Our target is a bacterial DUF4145 domain-containing protein, possibly just one domain of it: MILSEYKAKAKLDDKVQAEQAKYICFYQYKENGVTSFSMSDISHWFIDFGYSQINVSRLKSNLIKGKNKSFIVSKTNKESLEFIPIQLENLGQELASFWNDTETVVSNSELLDESKFCGKRSYLDKLIKQINHTYKNNCYDACAVLLRRVFEIVLVLSFQKNGIENEITKPDGTHMMLEGITKKAAGNIVLKIPKRISDNFDTFRDVGNSSAHNITYIAMRKDIDDISRAYRVMLEELYNKAGLL

And here is our starting design, a minibinder of 73 residues: MSWLDRIDEVLRYGSPEEQRRFWAANLAYGLAMQAAAEAGSEALMREAYETFQRALNEVWRDVQARREREGRR

The two are predicted to dock like this:
Amino acid sequence: MILSEYKAKAKLDDKVQAEQAKYICFYQYKENGVTSFSMSDISHWFIDFGYSQINVSRLKSNLIKGKNKSFIVSKTNKESLEFIPIQLENLGQELASFWNDTETVVSNSELLDESKFCGKRSYLDKLIKQINHTYKNNCYDACAVLLRRVFEIVLVLSFQKNGIENEITKPDGTHMMLEGITKKAAGNIVLKIPKRISDNFDTFRDVGNSSAHNITYIAMRKDIDDISRAYRVMLEELYNKAGLL
Amino acid sequence: MSWLDRIDEVLRYGSPEEQRRFWAANLAYGLAMQAAAEAGSEALMREAYETFQRALNEVWRDVQARREREGRR
């Protein structure tokens, strides 16, 4: 992937310098196999990406300290930084489609867009990846279970983000079950979920449910495909309501 | 702290063994919920949810206890 394409696709212009440095170093890791990063190299790469000269001391401090640190000083070269392994793995997962061998990958088999939704919360990211994996491997019962789980989670997060989690909380401090959550969410004056989306909540709650079909019915690809477009619209809406997009 | 936040703490701070315990509980929950939905049983759904919450809290407590022994923060 060429530098200008990566810059645009990763939306580097929208990021603070510490985040820009993280993504730039990851680009060099993927393109050139760089695993040890000097501040001199980072400074040169900022210029290559069309950015102003950096304050080396301030940026280094932000990269190895602070609330979102992604680097440590190398044990073998104190002049160089290395990615914290979990941060490198998380970036690799977030940006997999950038260098995923698109020449050999069938992209239209992805039920949910991982590049759009992943990178915000680890549990959701893992569930979304499992949804795509089960769908691709024809495990539609498992896929339906995961779709219902993600739907419940994004609803809960939407109530939490909007300060109304108490509306879905029982007296013992636990959340009500999904049926109750959907009833509280539909027509909710704080969440303001469009009616065309909330009208499908019962469908998303019941995906793969045999009680919605005859008792011998087993979830099939058709059951997933029939709801997939509406599900993606709902997921985007609730990710926005939860502050995840 | 919600149970979703406890999950994120287990995934962030948990040992490989503690994270495997969580993912085992998560899989069991999904299978139990599917079976309960197929049976049309709200009681089985509630039981599945409560079983998962207990398993999550147990793992989460183990994570917190280990972190306290290894040093606060």
């Amino acid at each position: 992937m060429i530098l200008s394409e990566y810059k645009a696709k990763a939306k580097l212009d929208d990021k603070v310098q510490a985040e820009q440095a993280k993504y730039i170093c990851f680009y060099q890791y993927k393109e050139n196999g760089v695993t040890s990063f000097s501040m001199s190299d980072i400074s040169h790469w900022f210029i290559d990406f069309g950015y102003s000269q950096i304050n080396v001391s301030r940026l280094k401090s932000n990269l190895i300290k602070g609330k979102n640190k992604s680097f440590i000083v190398s044990k073998t070269n104190k002049e160089s930084l290395e990615f914290i392994p979990i941060q490198l793995e998380n970036l690799g997962q977030e940006l997999a489609s950038f260098w995923n061998d698109t020449e050999t990958v069938v992209s239209n088999s992805e039920l949910l867009d991982e590049s759009k939704f992943c990178g915000k919360r680890s549990y959701l990211d893992k569930l979304i990846k499992q949804i795509n994996h089960t769908y691709k491997n024809n495990c539609y019962d498992a896929c339906a279970v995961l779709l219902r789980r993600v739907f419940e989670i994004v609803l809960v997060l939407s109530f939490q983000k909007n300060g109304i989690e108490n509306e879905i909380t029982k007296p013992d401090g636990t959340h009500m079950m999904l049926e109750g959550i959907t009833k509280k969410a539909a027509g909710n004056i704080v969440l303001k979920i469009p009616k065309r989306i909330s009208d499908n909540f019962d469908t998303f709650r019941d995906v793969g449910n045999s009680s919605a079909h005859n008792i011998t019915y087993i979830a099939m690809r058709k059951d997933i495909d029939d709801i997939s477009r509406a599900y993606r619209v709902m997921l985007e809406e609730l990710y926005n309501k939860a502050g995840l997009l | 702290m919600s149970w979703l936040d406890r999950i994120d703490e287990v995934l962030r701070y948990g040992s490989p063994e503690e994270q495997r315990r969580f993912w085992a509980a998560n899989l069991a929950y999904g299978l139990a919920m599917q079976a309960a939905a197929e049976a049309g049983s709200e009681a089985l759904m509630r039981e599945a949810y409560e079983t998962f919450q207990r398993a999550l809290n147990e793992v989460w407590r183990d994570v917190q206890a280990r972190r306290e022994r290894e040093g606060r923060r």

The site is mostly helical. The binder's first two helices gather around target Tyr123, with target Arg121 offering a positive charge nearby, and Ile153, Val156 and Leu157 a hydrophobic patch. The second helix runs on past target Arg149 and Val145, while the third meets a target loop at Met177. Every structure and binding effect here is a model's prediction, and experiments might show otherwise.

We compare each candidate with the parent sequence, meaning the best design so far. Let's begin with I7L, in the first helix, where binder Ile7 rests against target Tyr123. Judged against the parent sequence, this variant's predicted hold on the target is far looser. No reliable bound arrangement emerges. Leucine is about as large and greasy as isoleucine, so the position of the branch probably matters.

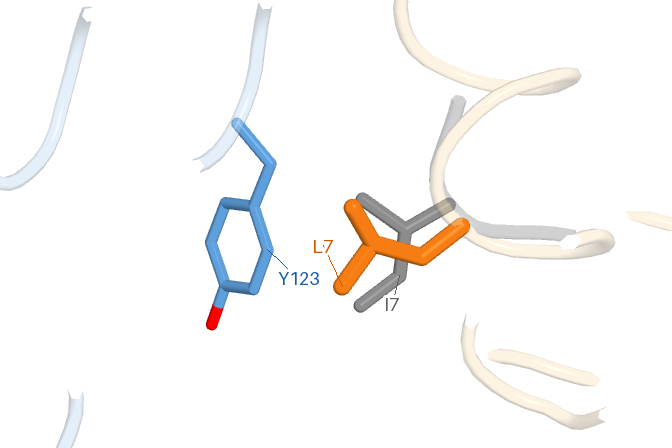
I7L on the parent's pose beside target Tyr123, with the old side chain gray, the new one orange and the target's residues blue. Each close-up shows one of several predicted models, with close polar atoms joined by dashes; the text counts only contacts that most of the models share.

Next comes L4M+F22W. Binder Leu4 touches target Tyr123, Ile153, Val156 and Leu157, and Phe22, on the binder's second helix, also meets Tyr123. Under L4M+F22W, computed affinity goes down sharply. The binder cannot be placed with confidence. Longer or bulkier side chains may fit poorly here, though either replacement could be responsible.

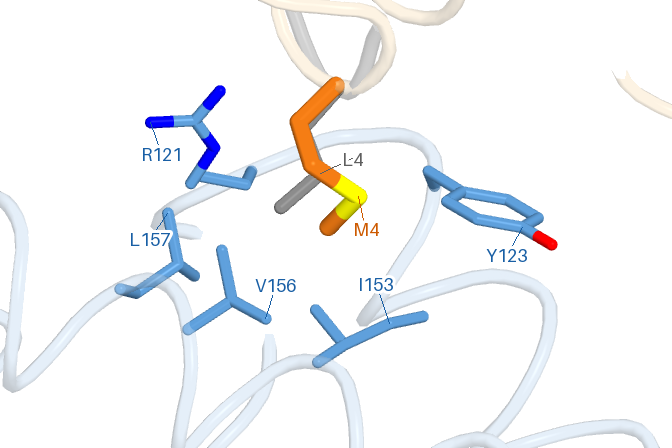
L4M on the parent's pose, among target Arg121, Tyr123, Ile153, Val156 and Leu157.

Now take I7L+D8E, which alters both binder Ile7, against target Tyr123, and binder Asp8, salt-bridged to target Arg121. In this variant, modelled recognition of the target is much poorer than in the parent sequence. Its contacts are uncertain. Glutamate keeps the charge, and I7L fares badly alone, so we cannot tell what D8E contributes.

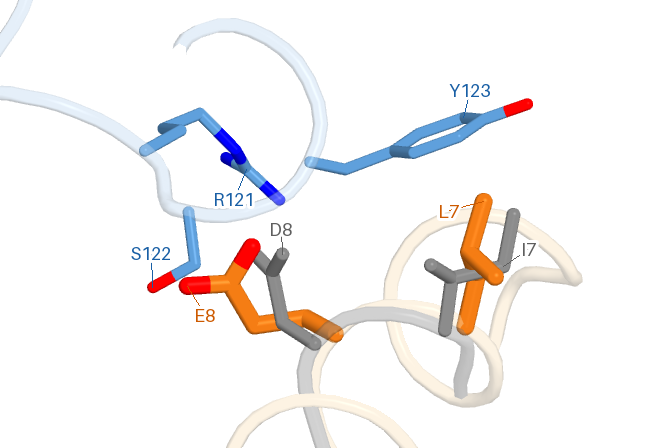
I7L+D8E on the parent's pose, with target Arg121, Ser122 and Tyr123.

In L11I+F22L, both outgoing binder residues, Leu11 and Phe22, lean on target Tyr123. Of the two, parent and candidate, the better predicted binder is the parent. The candidate finds no convincing position. Both replacements remain hydrophobic, which suggests that greasiness alone is insufficient around this ring.

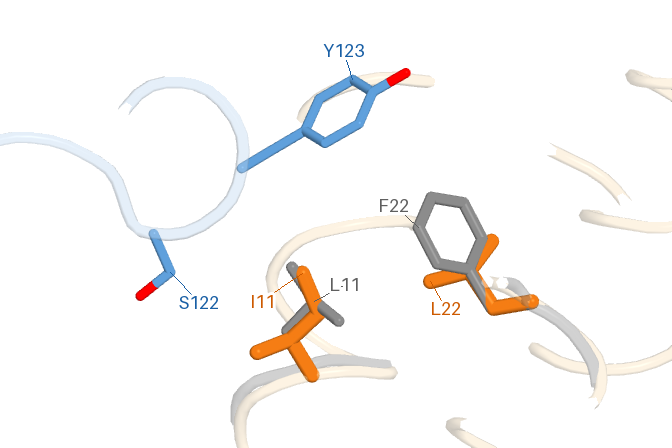
L11I+F22L on the parent's pose, near target Ser122 and Tyr123.

Over on the third helix we have Y49L. Binder Tyr49 only grazes target Glu152 and His175. The change is predicted to hurt binding, and leaves the docking unresolved. Such light contacts hardly explain that; perhaps the ring also supports the binder's fold.

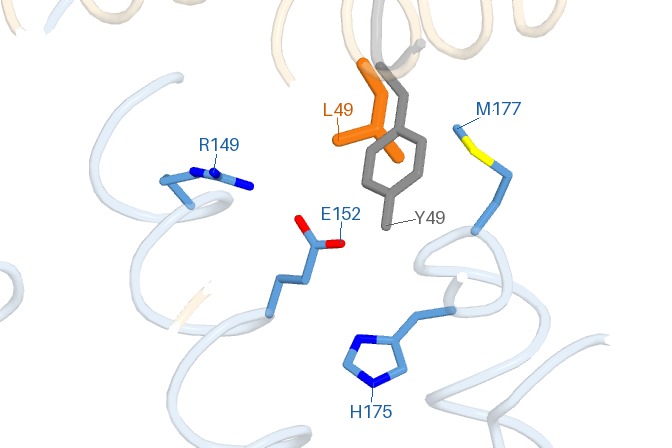
Y49L with target Arg149, Glu152, His175 and Met177.

One turn along, F52I replaces binder Phe52, which makes no lasting contact with the target. The binder with F52I is expected to underperform the parent sequence. There is no dependable complex to inspect, but the smaller side chain might leave a gap between the binder's helices.

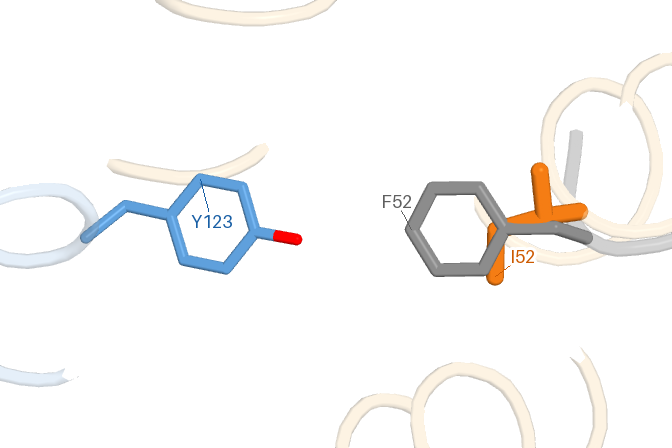
F52I shown with target Tyr123.

What about L11E, which puts a carboxylate where binder Leu11 meets target Tyr123? Compared with the parent sequence, its computed hold is looser. Its placement is unclear. A likely reason is the loss of leucine's particular fit, perhaps compounded by the cost of partly burying a charge.

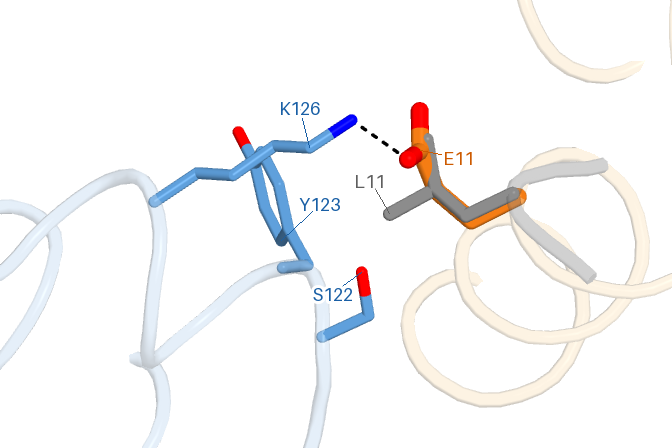
L11E near target Ser122, Tyr123 and Lys126.

M33F+Q34W brings two aromatics to the second helix. Binder Met33 has no regular target partner, while binder Gln34 touches target Val145 and hydrogen-bonds to the backbone of target Gly208. Under this pair, predicted affinity goes down. No clear binding mode appears. Crowding or the loss of glutamine's hydrogen bond could account for it, and we cannot separate the replacements.

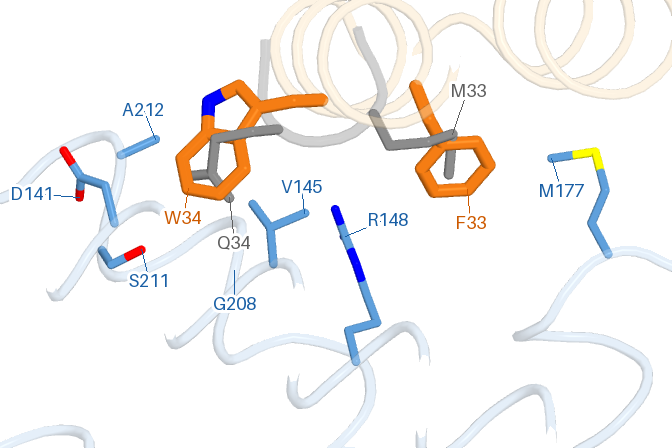
M33F+Q34W amid target residues including Asp141, Val145, Arg148, Met177 and Gly208.

With L4Y+Q34Y, tyrosines replace binder Leu4, on the hydrophobic patch, and binder Gln34, by target Val145 and Gly208. Recognition is predicted to be far poorer than in the parent sequence. The new contacts cannot be trusted. Both candidates that remove Leu4 fall a long way, hinting that the patch suits leucine, although neither isolates it.

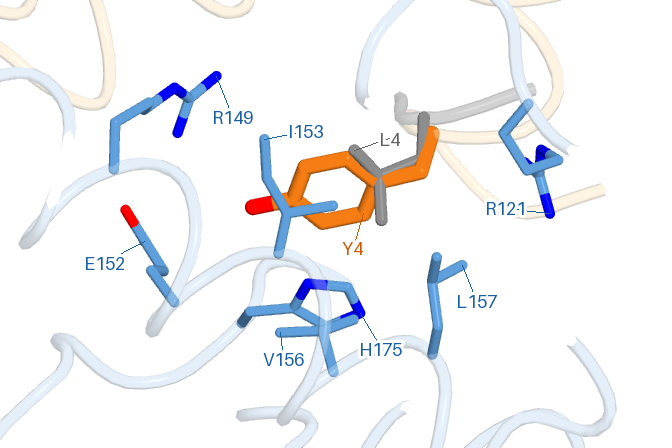
L4Y among target residues including Ile153, Val156, Leu157 and His175.

Consider G40N+M45W. Binder Gly40 sits in a loop without a consistent target contact, and Met45, on the binder's third helix, lies against target Met177. Between parent and candidate, the better modelled binder is the candidate, which becomes our parent sequence.

Trp45 now lies against target Arg148 and hydrogen-bonds to target Asn209, which binder Asn40 just brushes. The binder shifts: its Met33 reaches target Val145 and Arg149, and its Asn26 settles against target Tyr123 as its Leu4 leaves that ring. Tryptophan offers a broad face for arginine and an NH for hydrogen bonding, a plausible source of the gain, though the replacements arrive together.

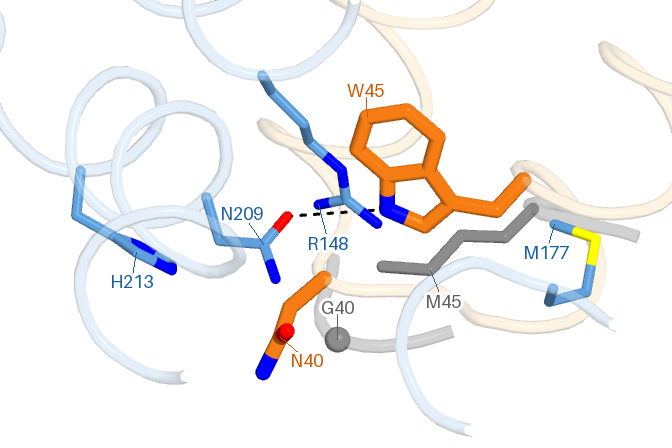
G40N+M45W with target Arg148, Met177, Asn209 and His213.

On that background comes L11F+W23Q. Binder Leu11 contacts target Tyr123, and binder Trp23 spans target Tyr123 and Lys126. In the prediction, this change hurts binding severely, with no settled position on the target. Phenylalanine may crowd the tyrosine, glutamine may cover too little of it, or both.

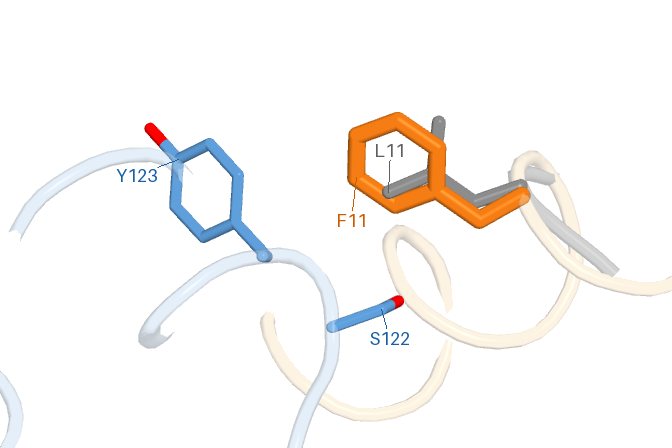
L11F on the parent's pose, beside target Ser122 and Tyr123.

N40V+W45V revisits binder Asn40, at the edge of target Asn209, and binder Trp45, which engages target Arg148 and Asn209. The binder with these valines is predicted to underperform the parent sequence by a wide margin.

Val40 finds no stable partner, and Val45 touches target Met177. As the binder moves, its Leu4 regains target Tyr123 and its Leu11 meets target Ser122, but its Met33 comes off the target and its Ser2 loses a hydrogen bond to target Gln160. Valine, like methionine, presumably cannot supply what the indole ring does, though again both positions change.

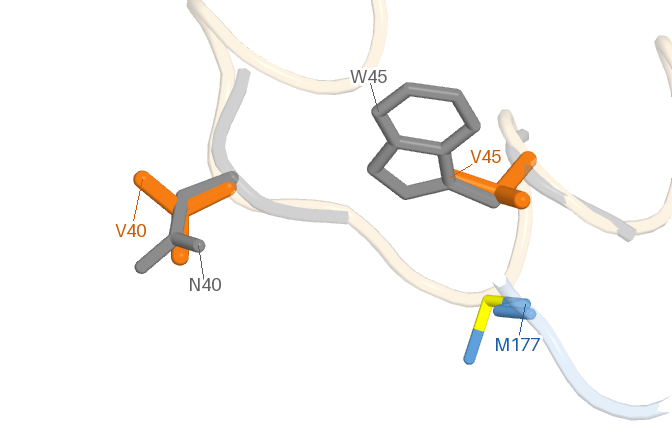
N40V+W45V near target Met177, with the parent laid onto the new pose.

Now Y29T, in the second helix, where binder Tyr29 lies against target Arg149. Judged against the parent sequence, this variant's predicted hold is far firmer, and we carry it forward.

Thr29 still touches that arginine, but the binder repositions. Its Leu4 trades target Ile153 for Arg121, Tyr123 and Leu124, and its Ser2 and Trp3 give up hydrogen bonds to target Gln160 and His175. These exchanges don't readily explain so large a gain. Possibly the smaller side chain lets the helix seat more comfortably.

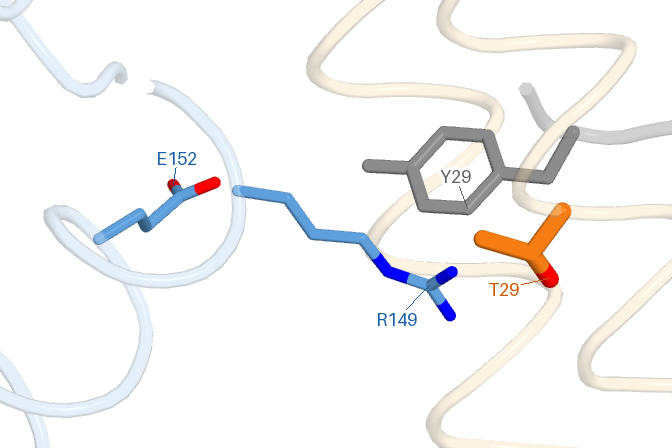
Y29T beside target Arg149 and Glu152.

On the same helix we have G30Q+E38R. Binder Gly30 only skims target Val145 and Arg149, and binder Glu38 has no persistent target contact in this parent. Under G30Q+E38R, computed affinity goes up, so both replacements join the parent sequence.

Gln30 lies against target Val145 and Leu146, hydrogen-bonding to target Arg149 and the backbone of target Ala142. Arg38 forms a salt bridge with target Asp141. Another shift restores the hydrogen bonds of binder Ser2 and Trp3 and returns Leu4 to its previous partners. Filling the space beside a glycine and pairing opposite charges could both help, in shares we cannot assign.

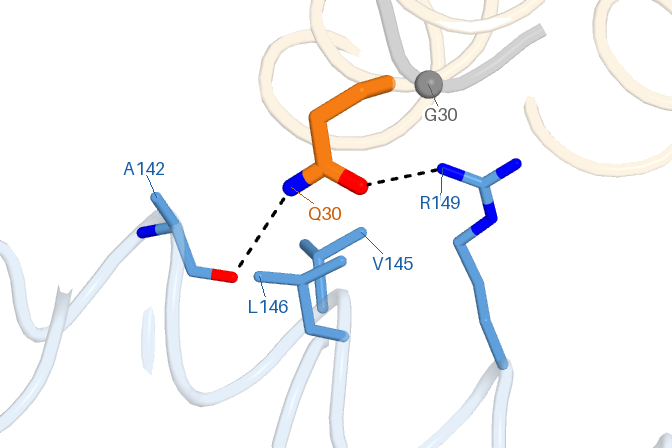
G30Q with target Ala142, Val145, Leu146 and Arg149.

Then there is D8Q+W23I. Binder Asp8 pairs with target Arg121, while binder Trp23 covers target Tyr123 and Lys126. In this variant, expected recognition is much poorer than in the parent sequence, and the bound geometry is uncertain. Losing the charge, the large ring, or both is the likely cause.

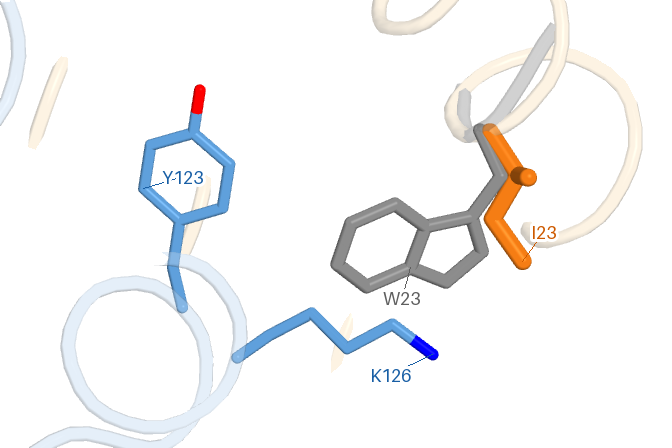
W23I on the parent's pose, with target Tyr123 and Lys126.

D8W+W23Y puts aromatics at those same binder positions, where Asp8 meets target Arg121 and Trp23 meets target Tyr123 and Lys126. Of the two sequences, the better predicted binder is the parent, by far. No credible complex emerges. Keeping a ring at position 23 is not enough in this pairing, though the missing charge or added bulk at position 8 might be to blame.

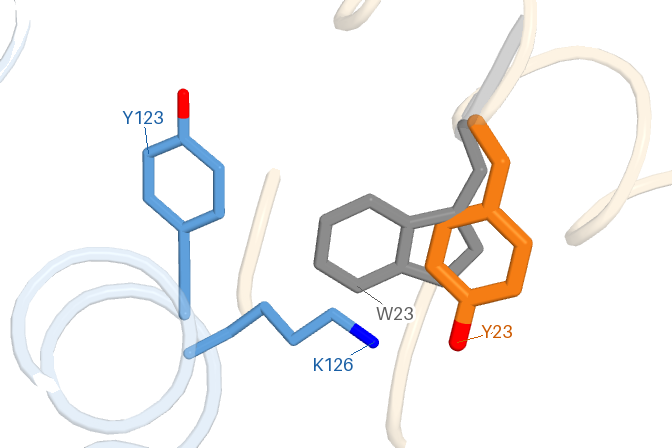
W23Y on the parent's pose, beside target Tyr123 and Lys126.

So the best design of the series carries Y29T+G30Q+E38R+G40N+M45W. Its interface is confidently modelled, and its predicted binding ranks far above the start.

Here is its sequence: MSWLDRIDEVLRYGSPEEQRRFWAANLATQLAMQAAARANSEALWREAYETFQRALNEVWRDVQARREREGRR

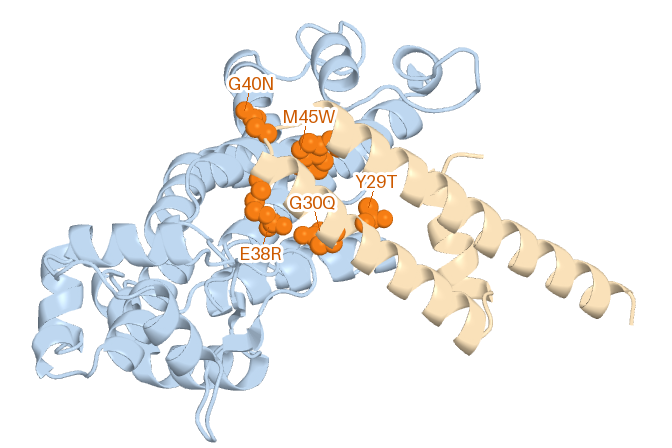
The whole final complex, with the target pale blue, the binder pale orange and side chains that differ from the start as orange spheres.

What, then, does this target want? Around its Tyr123, the predictions favor a closely shaped hydrophobic cradle of binder Ile7, Leu11, Phe22 and Trp23, with binder Asn26 hydrogen-bonding to target Tyr123 and Arg149. The favored designs also keep binder Leu4 on the hydrophobic patch, and acidic binder Asp5 and Asp8 opposite target Arg121.

Further along, the predictions favor compact threonine over tyrosine at binder position 29, the one gain traced to a single replacement. The other gains come as pairs: glutamine at 30, reaching target Ala142 and Arg149, with arginine at 38 facing target Asp141; and tryptophan at 45, against target Arg148 and Asn209, with asparagine at 40.

They argue against reshaping the cradle, even by swapping isoleucine for leucine, against an acid at binder position 11, and against trimming the binder's aromatics at 49 and 52, however little those seem to touch the target.